A tyrosine near the C-terminus stood out in this site, lying on a target strand with binder side chains gathered around its ring. The target was a DUF2642 domain-containing protein from a candidate division NC10 bacterium, possibly just one domain of it, and the binder was a 94-residue minibinder. All structures and effects on binding given here came from prediction, and none was measured in a laboratory.

Target sequence: MKDAVSRFVGQKVIIHLAANWAVIGTVAGVAGDTAEVRDEAGVSTFVNLDRIITIEPYRVQAGTGHYI

Starting binder: SLTEKVEHLIDNRLLTTFRSEGELPITFLFDLISDPNVSFDEENDILTFTADDPPYGGTITVRFTPDGDNLLAEIEAVDEDGNVETYTLTLRRQ

The two are predicted to dock like this:
């Protein structure tokens, strides 16, 4: 998992942690068993690598927009 | 004050991110095709999902209903003790 997450440093990702729980942001770095993931608001979440089910590039459907 | 952002992924998955002042954001991920926690009421155009809420130890249920060009979100959060908080948000299309 560490090597997989390290390949995404500087990239925006979706990290799947549990059945429906995820983290979105840019991988800021990996240290020990922890990844730092920083969202667009500048908020960092520190994710335990042992808790990661999958990591993937952030890819939203083009032209659909979003809701806020 | 609670805000919510809803995003569609390229593979029929939905991301919803909740933000409140003073708290870390929380994101939920649902597969609209295969997730047993997702239901769609075709008669009324209501999309409902329920998830465990791991940071808070309870459950969250969200119901989306079309509201013109907007999306009405009705949120129910139930904690481990059975206490219920409800929120109603109108989400604007971006």

At the start, binder strands 1 and 8 made backbone hydrogen bonds with the target's tail, His66 to Ile68, which included that tyrosine, Tyr67. Binder strand 3 paired with target Asn20 and Ala22, while Arg13 and Arg19 on binder strand 2 formed salt bridges with target Glu56 and Asp39. A script chose the changes and applied each set to the running best.

Trial 1 changed isoleucine 10 to leucine, arginine 13 to methionine and isoleucine 26 to glutamate, and predicted binding was greatly reduced. Binder Ile10, in a loop, had rested against target Arg59 and Val60, and Ile26 had grazed target Trp21. Methionine could not replace the charge that Arg13 offered target Glu56, but the variant had no reliable pose in which to check that explanation.

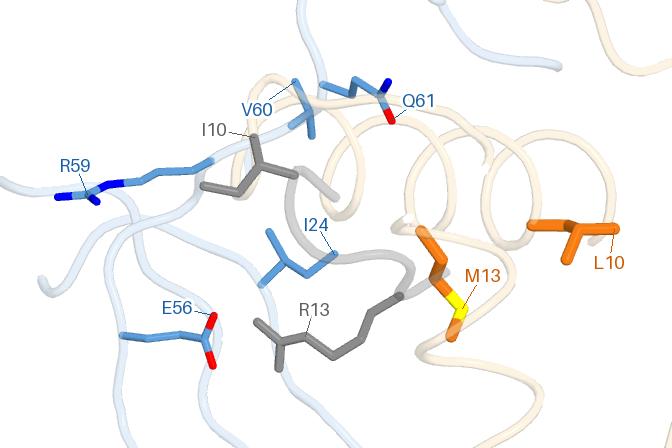
Isoleucine 10 to leucine and arginine 13 to methionine, overlaid on the earlier pose, with old side chains gray, new ones orange and target residues, including Glu56, Arg59 and Val60, blue. Dashes in these pictures mark polar contacts in a single prediction; the text follows the consensus of the predictions, so the two can differ.

In trial 2, histidine 8 to asparagine and proline 55 to methionine left predicted binding essentially unchanged. The binder shifted, losing the backbone bond from position 8 to target Gln61 and the contact from loop position 55 to target Trp21. A new backbone bond between binder Ile10 and target Gly63 may have compensated. The starting design remained the running best.

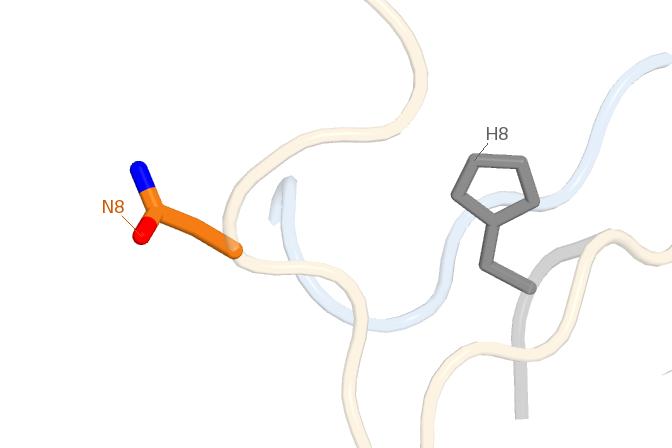
Histidine 8 to asparagine, with the old binder overlaid on the new pose.

Trial 3 combined phenylalanine 28 to glutamine, proline 55 to tryptophan and leucine 91 to tyrosine, and came out far behind in the prediction. Binder Leu91 on strand 8 had nestled against target Tyr67 and Ile68, where a larger ring may not have fitted. The variant could not be placed with confidence, so the cause stayed open.

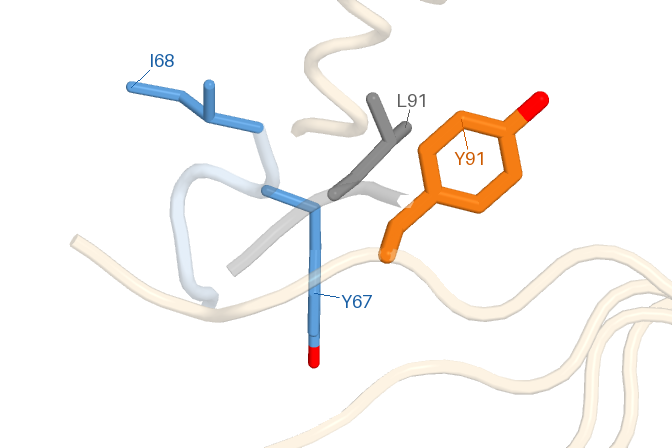
Leucine 91 to tyrosine, beside target Tyr67 and Ile68.

Lysine 5 to phenylalanine, isoleucine 10 to leucine and phenylalanine 30 to serine made up trial 4, which was computed to be strongly unfavorable. Binder Lys5 had lain along target His66 and Ile68, and Phe30 against target Asn20. Two separate patches were thus altered at once, and no dependable pose emerged to show which mattered.

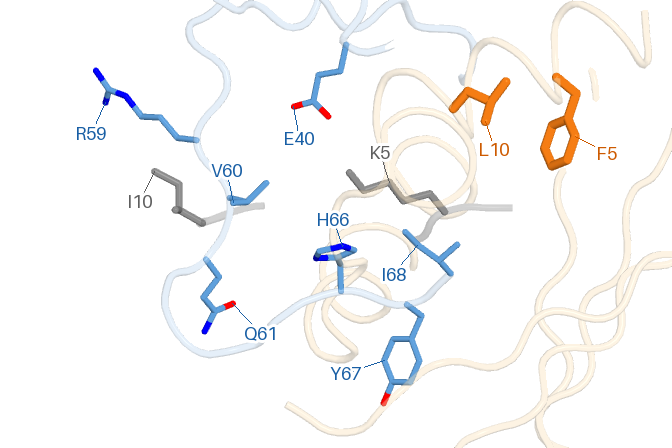
Lysine 5 to phenylalanine and isoleucine 10 to leucine, overlaid on the earlier pose near target Arg59, Val60, His66 and Ile68.

Trial 5 changed glutamate 7 to leucine and isoleucine 10 to tyrosine. Predicted binding was sharply reduced. Leucine could not make the hydrogen bond from binder Glu7 to target Tyr58, and tyrosine may have been too bulky beside target Arg59 and Val60. Both were only inferences, since the binder's placement was uncertain.

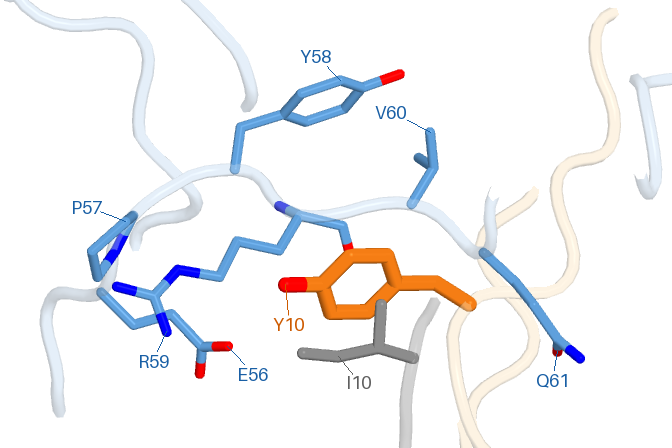
Isoleucine 10 to tyrosine, overlaid on the earlier pose along target Glu56 to Gln61.

Trial 6 changed histidine 8 to phenylalanine, isoleucine 10 to lysine and valine 84 to threonine, and came out ahead in the prediction. On binder strand 1, position 8 switched its backbone partner from target Gln61 to Gly65, and the new ring settled against Gly65 and Tyr67. Binder Lys10 lay against target Gln61 and Thr64, while Thr84 had no lasting contact. Glycine leaves room for a flat ring, so packing there beside a tyrosine plausibly helped, although no change was isolated. All three were carried forward.

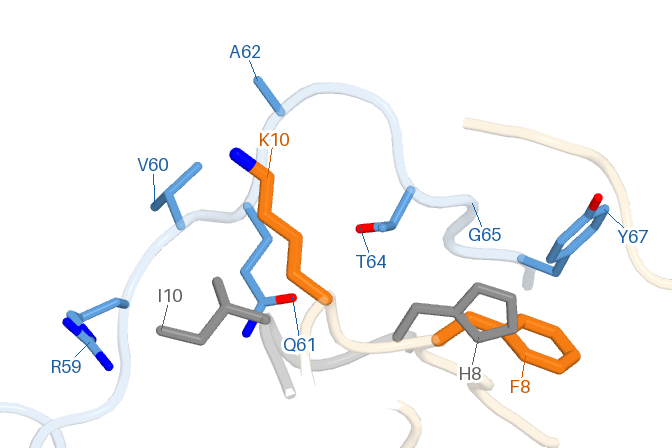
Histidine 8 to phenylalanine and isoleucine 10 to lysine, with target Gln61, Thr64, Gly65 and Tyr67.

With threonine 16 to isoleucine and phenylalanine 49 to alanine in trial 7, predicted binding was improved. Neither position, on binder strands 2 and 5, touched the target consistently before or after, so the contacts did not explain the gain. Both changes joined the running best.

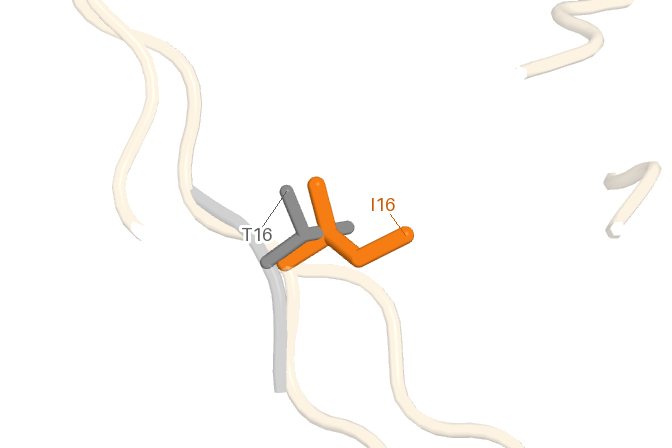
Threonine 16 to isoleucine in the binder.

Trial 8, glutamate 7 to valine with lysine 10 to glycine, came out about level in the prediction and was not kept. Binder Val7 gave up the hydrogen bond to target Tyr58 but touched Val60 and His66. Gly10 retained the backbone bond to target Gln61, and binder Leu9 gained another to that residue. Either the new contacts offset the losses, or the two original side chains contributed little.

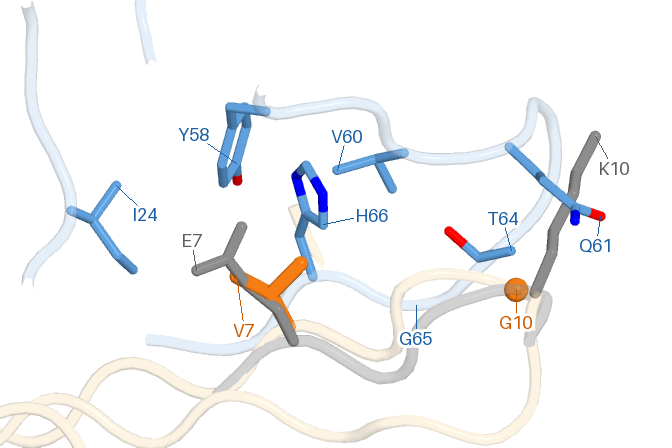
Glutamate 7 to valine and lysine 10 to glycine, with target Tyr58, Val60, Gln61 and His66.

In trial 9, arginine 13 to alanine and asparagine 37 to tyrosine were computed to be very unfavorable together. Binder Ala13 had no means of keeping the salt bridge to target Glu56. In a binder loop, Tyr37 merely brushed target Asn20, where the smaller amide had made a hydrogen bond. Losing either polar contact could have contributed.

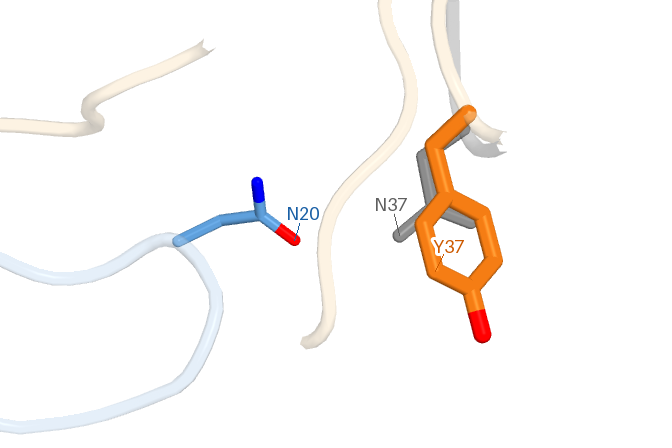
Asparagine 37 to tyrosine, next to target Asn20.

Trial 10 changed phenylalanine 8 to leucine and leucine 71 to threonine, and predicted binding was reduced. Both original side chains, on binder strands 1 and 7, had pressed on target Tyr67, and neither replacement did. The pose moved, position 8 returned to target Gln61, and binder Val6 lost its backbone bond to Tyr67. This suggested that packing around the tyrosine held the strands in register.

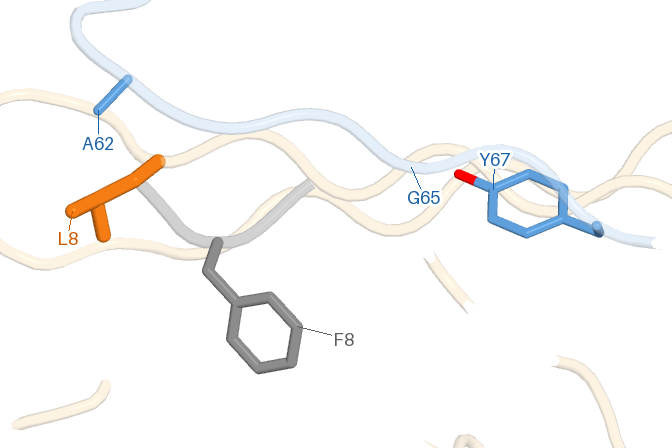
Phenylalanine 8 to leucine, with target Ala62, Gly65 and Tyr67.

Trial 11 brought lysine 5 to tyrosine, phenylalanine 30 to leucine and leucine 91 to tryptophan, and finished far behind in the prediction. No trustworthy pose was found. Binder Lys5 and Leu91 had both touched target Ile68, so two large rings may have crowded the tail, in keeping with trials 3 and 4. Removing the ring beside target Asn20 was another possible cause.

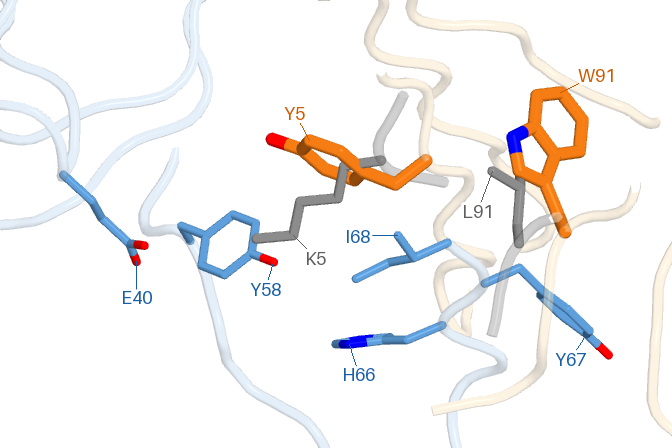
Lysine 5 to tyrosine and leucine 91 to tryptophan, with target Glu40, Tyr58 and His66 to Ile68.

Phenylalanine 28 to histidine and leucine 29 to phenylalanine, in trial 12, were computed to be unfavorable. On binder strand 3, His28 gained a hydrogen bond to the backbone of target Asn20, and Phe29 kept the leucine's contacts with target His16 and Asn20. The losses lay elsewhere: binder Leu15 left target Ile14, and Lys10 lost a hydrogen bond to target Ala62. The local contacts alone did not account for the result.

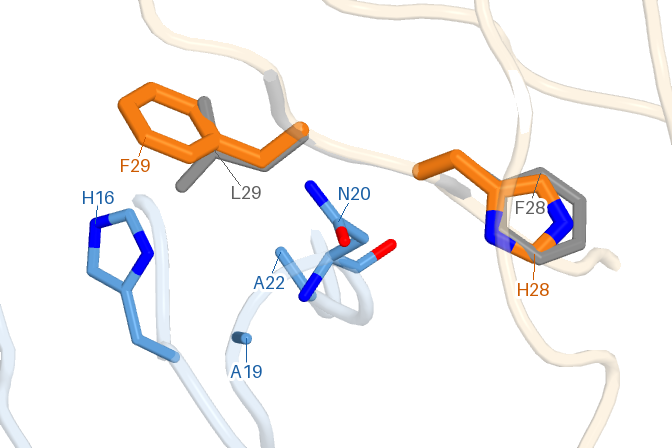
Phenylalanine 28 to histidine and leucine 29 to phenylalanine, with target His16, Ala19, Asn20 and Ala22.

Trial 13 changed arginine 13 to alanine, phenylalanine 30 to tryptophan and arginine 92 to asparagine, and came out behind in the prediction. Binder Trp30 still covered target Asn20, and Asn92 kept the backbone pairing with target Ile68. The likelier costs were the missing salt bridge to target Glu56 and the loss of packing between binder Phe8 and target Gly65.

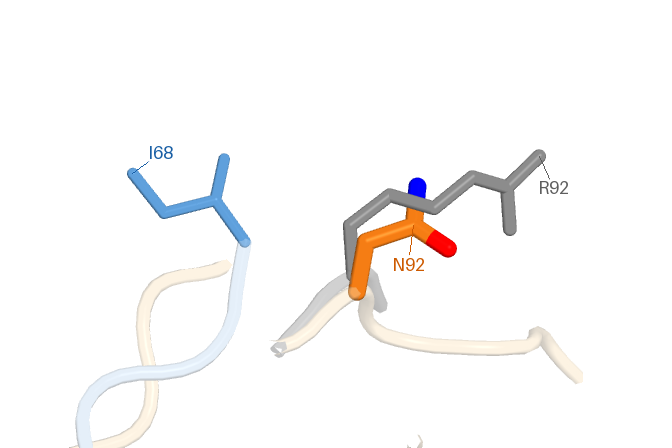
Arginine 92 to asparagine, beside target Ile68.

In trial 14, glutamate 4 to alanine and proline 55 to asparagine were computed to be favorable. Binder position 4 on strand 1 only skimmed target Tyr67 and Ile68 in either form, and loop position 55 by then had no stable target contact. No new contact appeared to explain the improvement. This variant became the running best.

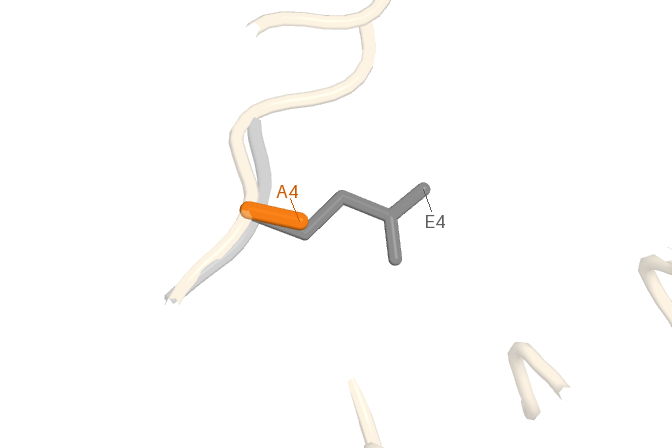
Glutamate 4 to alanine in the binder.

Trial 15 combined arginine 13 to serine, leucine 71 to tyrosine and arginine 92 to tyrosine. Predicted binding was greatly reduced. Binder Tyr71 still reached target Tyr67 and Tyr92 still paired with target Ile68, but Leu91 lost its hold on Tyr67, perhaps displaced by the added bulk. The salt bridge to target Glu56 was again absent, and again a likely contributor.

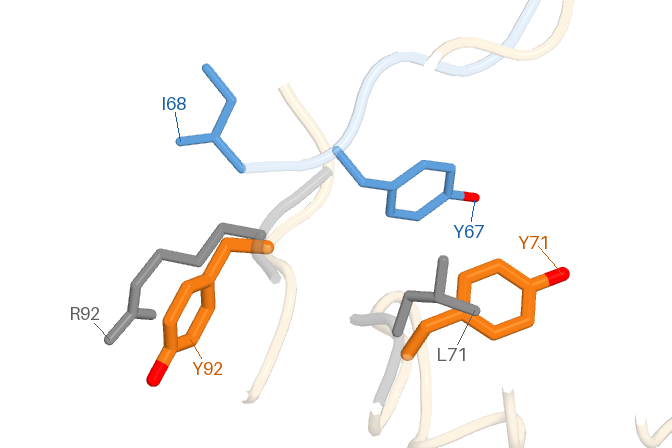
Leucine 71 to tyrosine and arginine 92 to tyrosine, with target Tyr67 and Ile68.

Trial 16 changed glutamate 7 to phenylalanine and phenylalanine 8 to tyrosine, and fell behind in the prediction. Binder Phe7 kept contact with target His66 but lost Tyr58. Tyr8 still lay on target Gly65 and Tyr67, though without a backbone bond to Thr64, and binder Lys5 slipped off His66. Since trial 8 had lost the Tyr58 bond at no net cost, extra bulk along strand 1 seemed the better explanation.

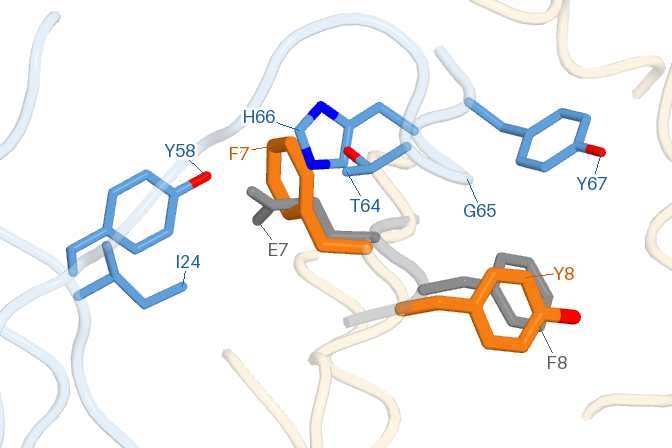
Glutamate 7 to phenylalanine and phenylalanine 8 to tyrosine, with target Tyr58 and Thr64 to Tyr67.

The design from trial 14 was the overall best, far ahead of the start in the prediction and with a confidently modelled interface. It carried glutamate 4 to alanine, histidine 8 to phenylalanine, isoleucine 10 to lysine, threonine 16 to isoleucine, phenylalanine 49 to alanine, proline 55 to asparagine and valine 84 to threonine.

Final binder: SLTAKVEFLKDNRLLITFRSEGELPITFLFDLISDPNVSFDEENDILTATADDPNYGGTITVRFTPDGDNLLAEIEAVDEDGNTETYTLTLRRQ

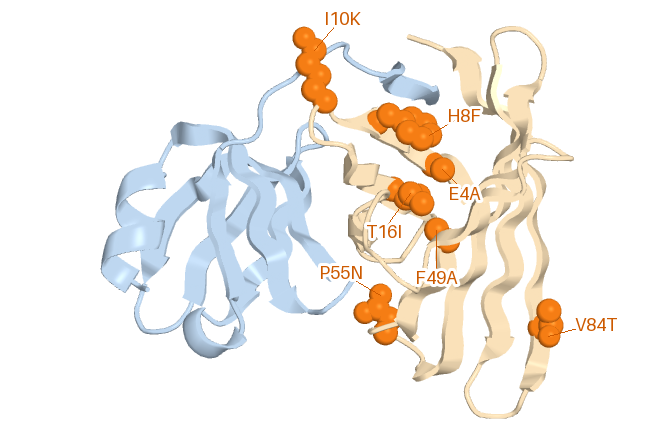
The whole final complex, with the target pale blue, the binder pale orange and side chains that differ from the start as orange spheres.

The predictions favored a binder that paired its backbone with the target's tail through positions 6, 8, 92 and 94, and enclosed target Tyr67 with phenylalanine at 8 and leucines at 71 and 91. They also favored arginine at 13 opposite target Glu56, as every variant lacking it fell behind. Around target Asn20, the best design used the backbone of Leu29, the ring of Phe30 and the small polar side chains of Asp35 and Asn37. Binder Leu15, Arg19 and Thr27 supplied hydrophobic packing, a salt bridge and strand pairing, respectively, but were never varied.

Because changes always came in groups, the warnings were tentative. The predictions went against sets that put aromatic rings at binder positions 5, 7, 10, 29, 37, 71 or 91, or that replaced Phe8 or Phe30. They favored keeping the strand pairing and polar anchors intact, with one phenyl ring laid over target Gly65 and Tyr67 and no further bulk around it.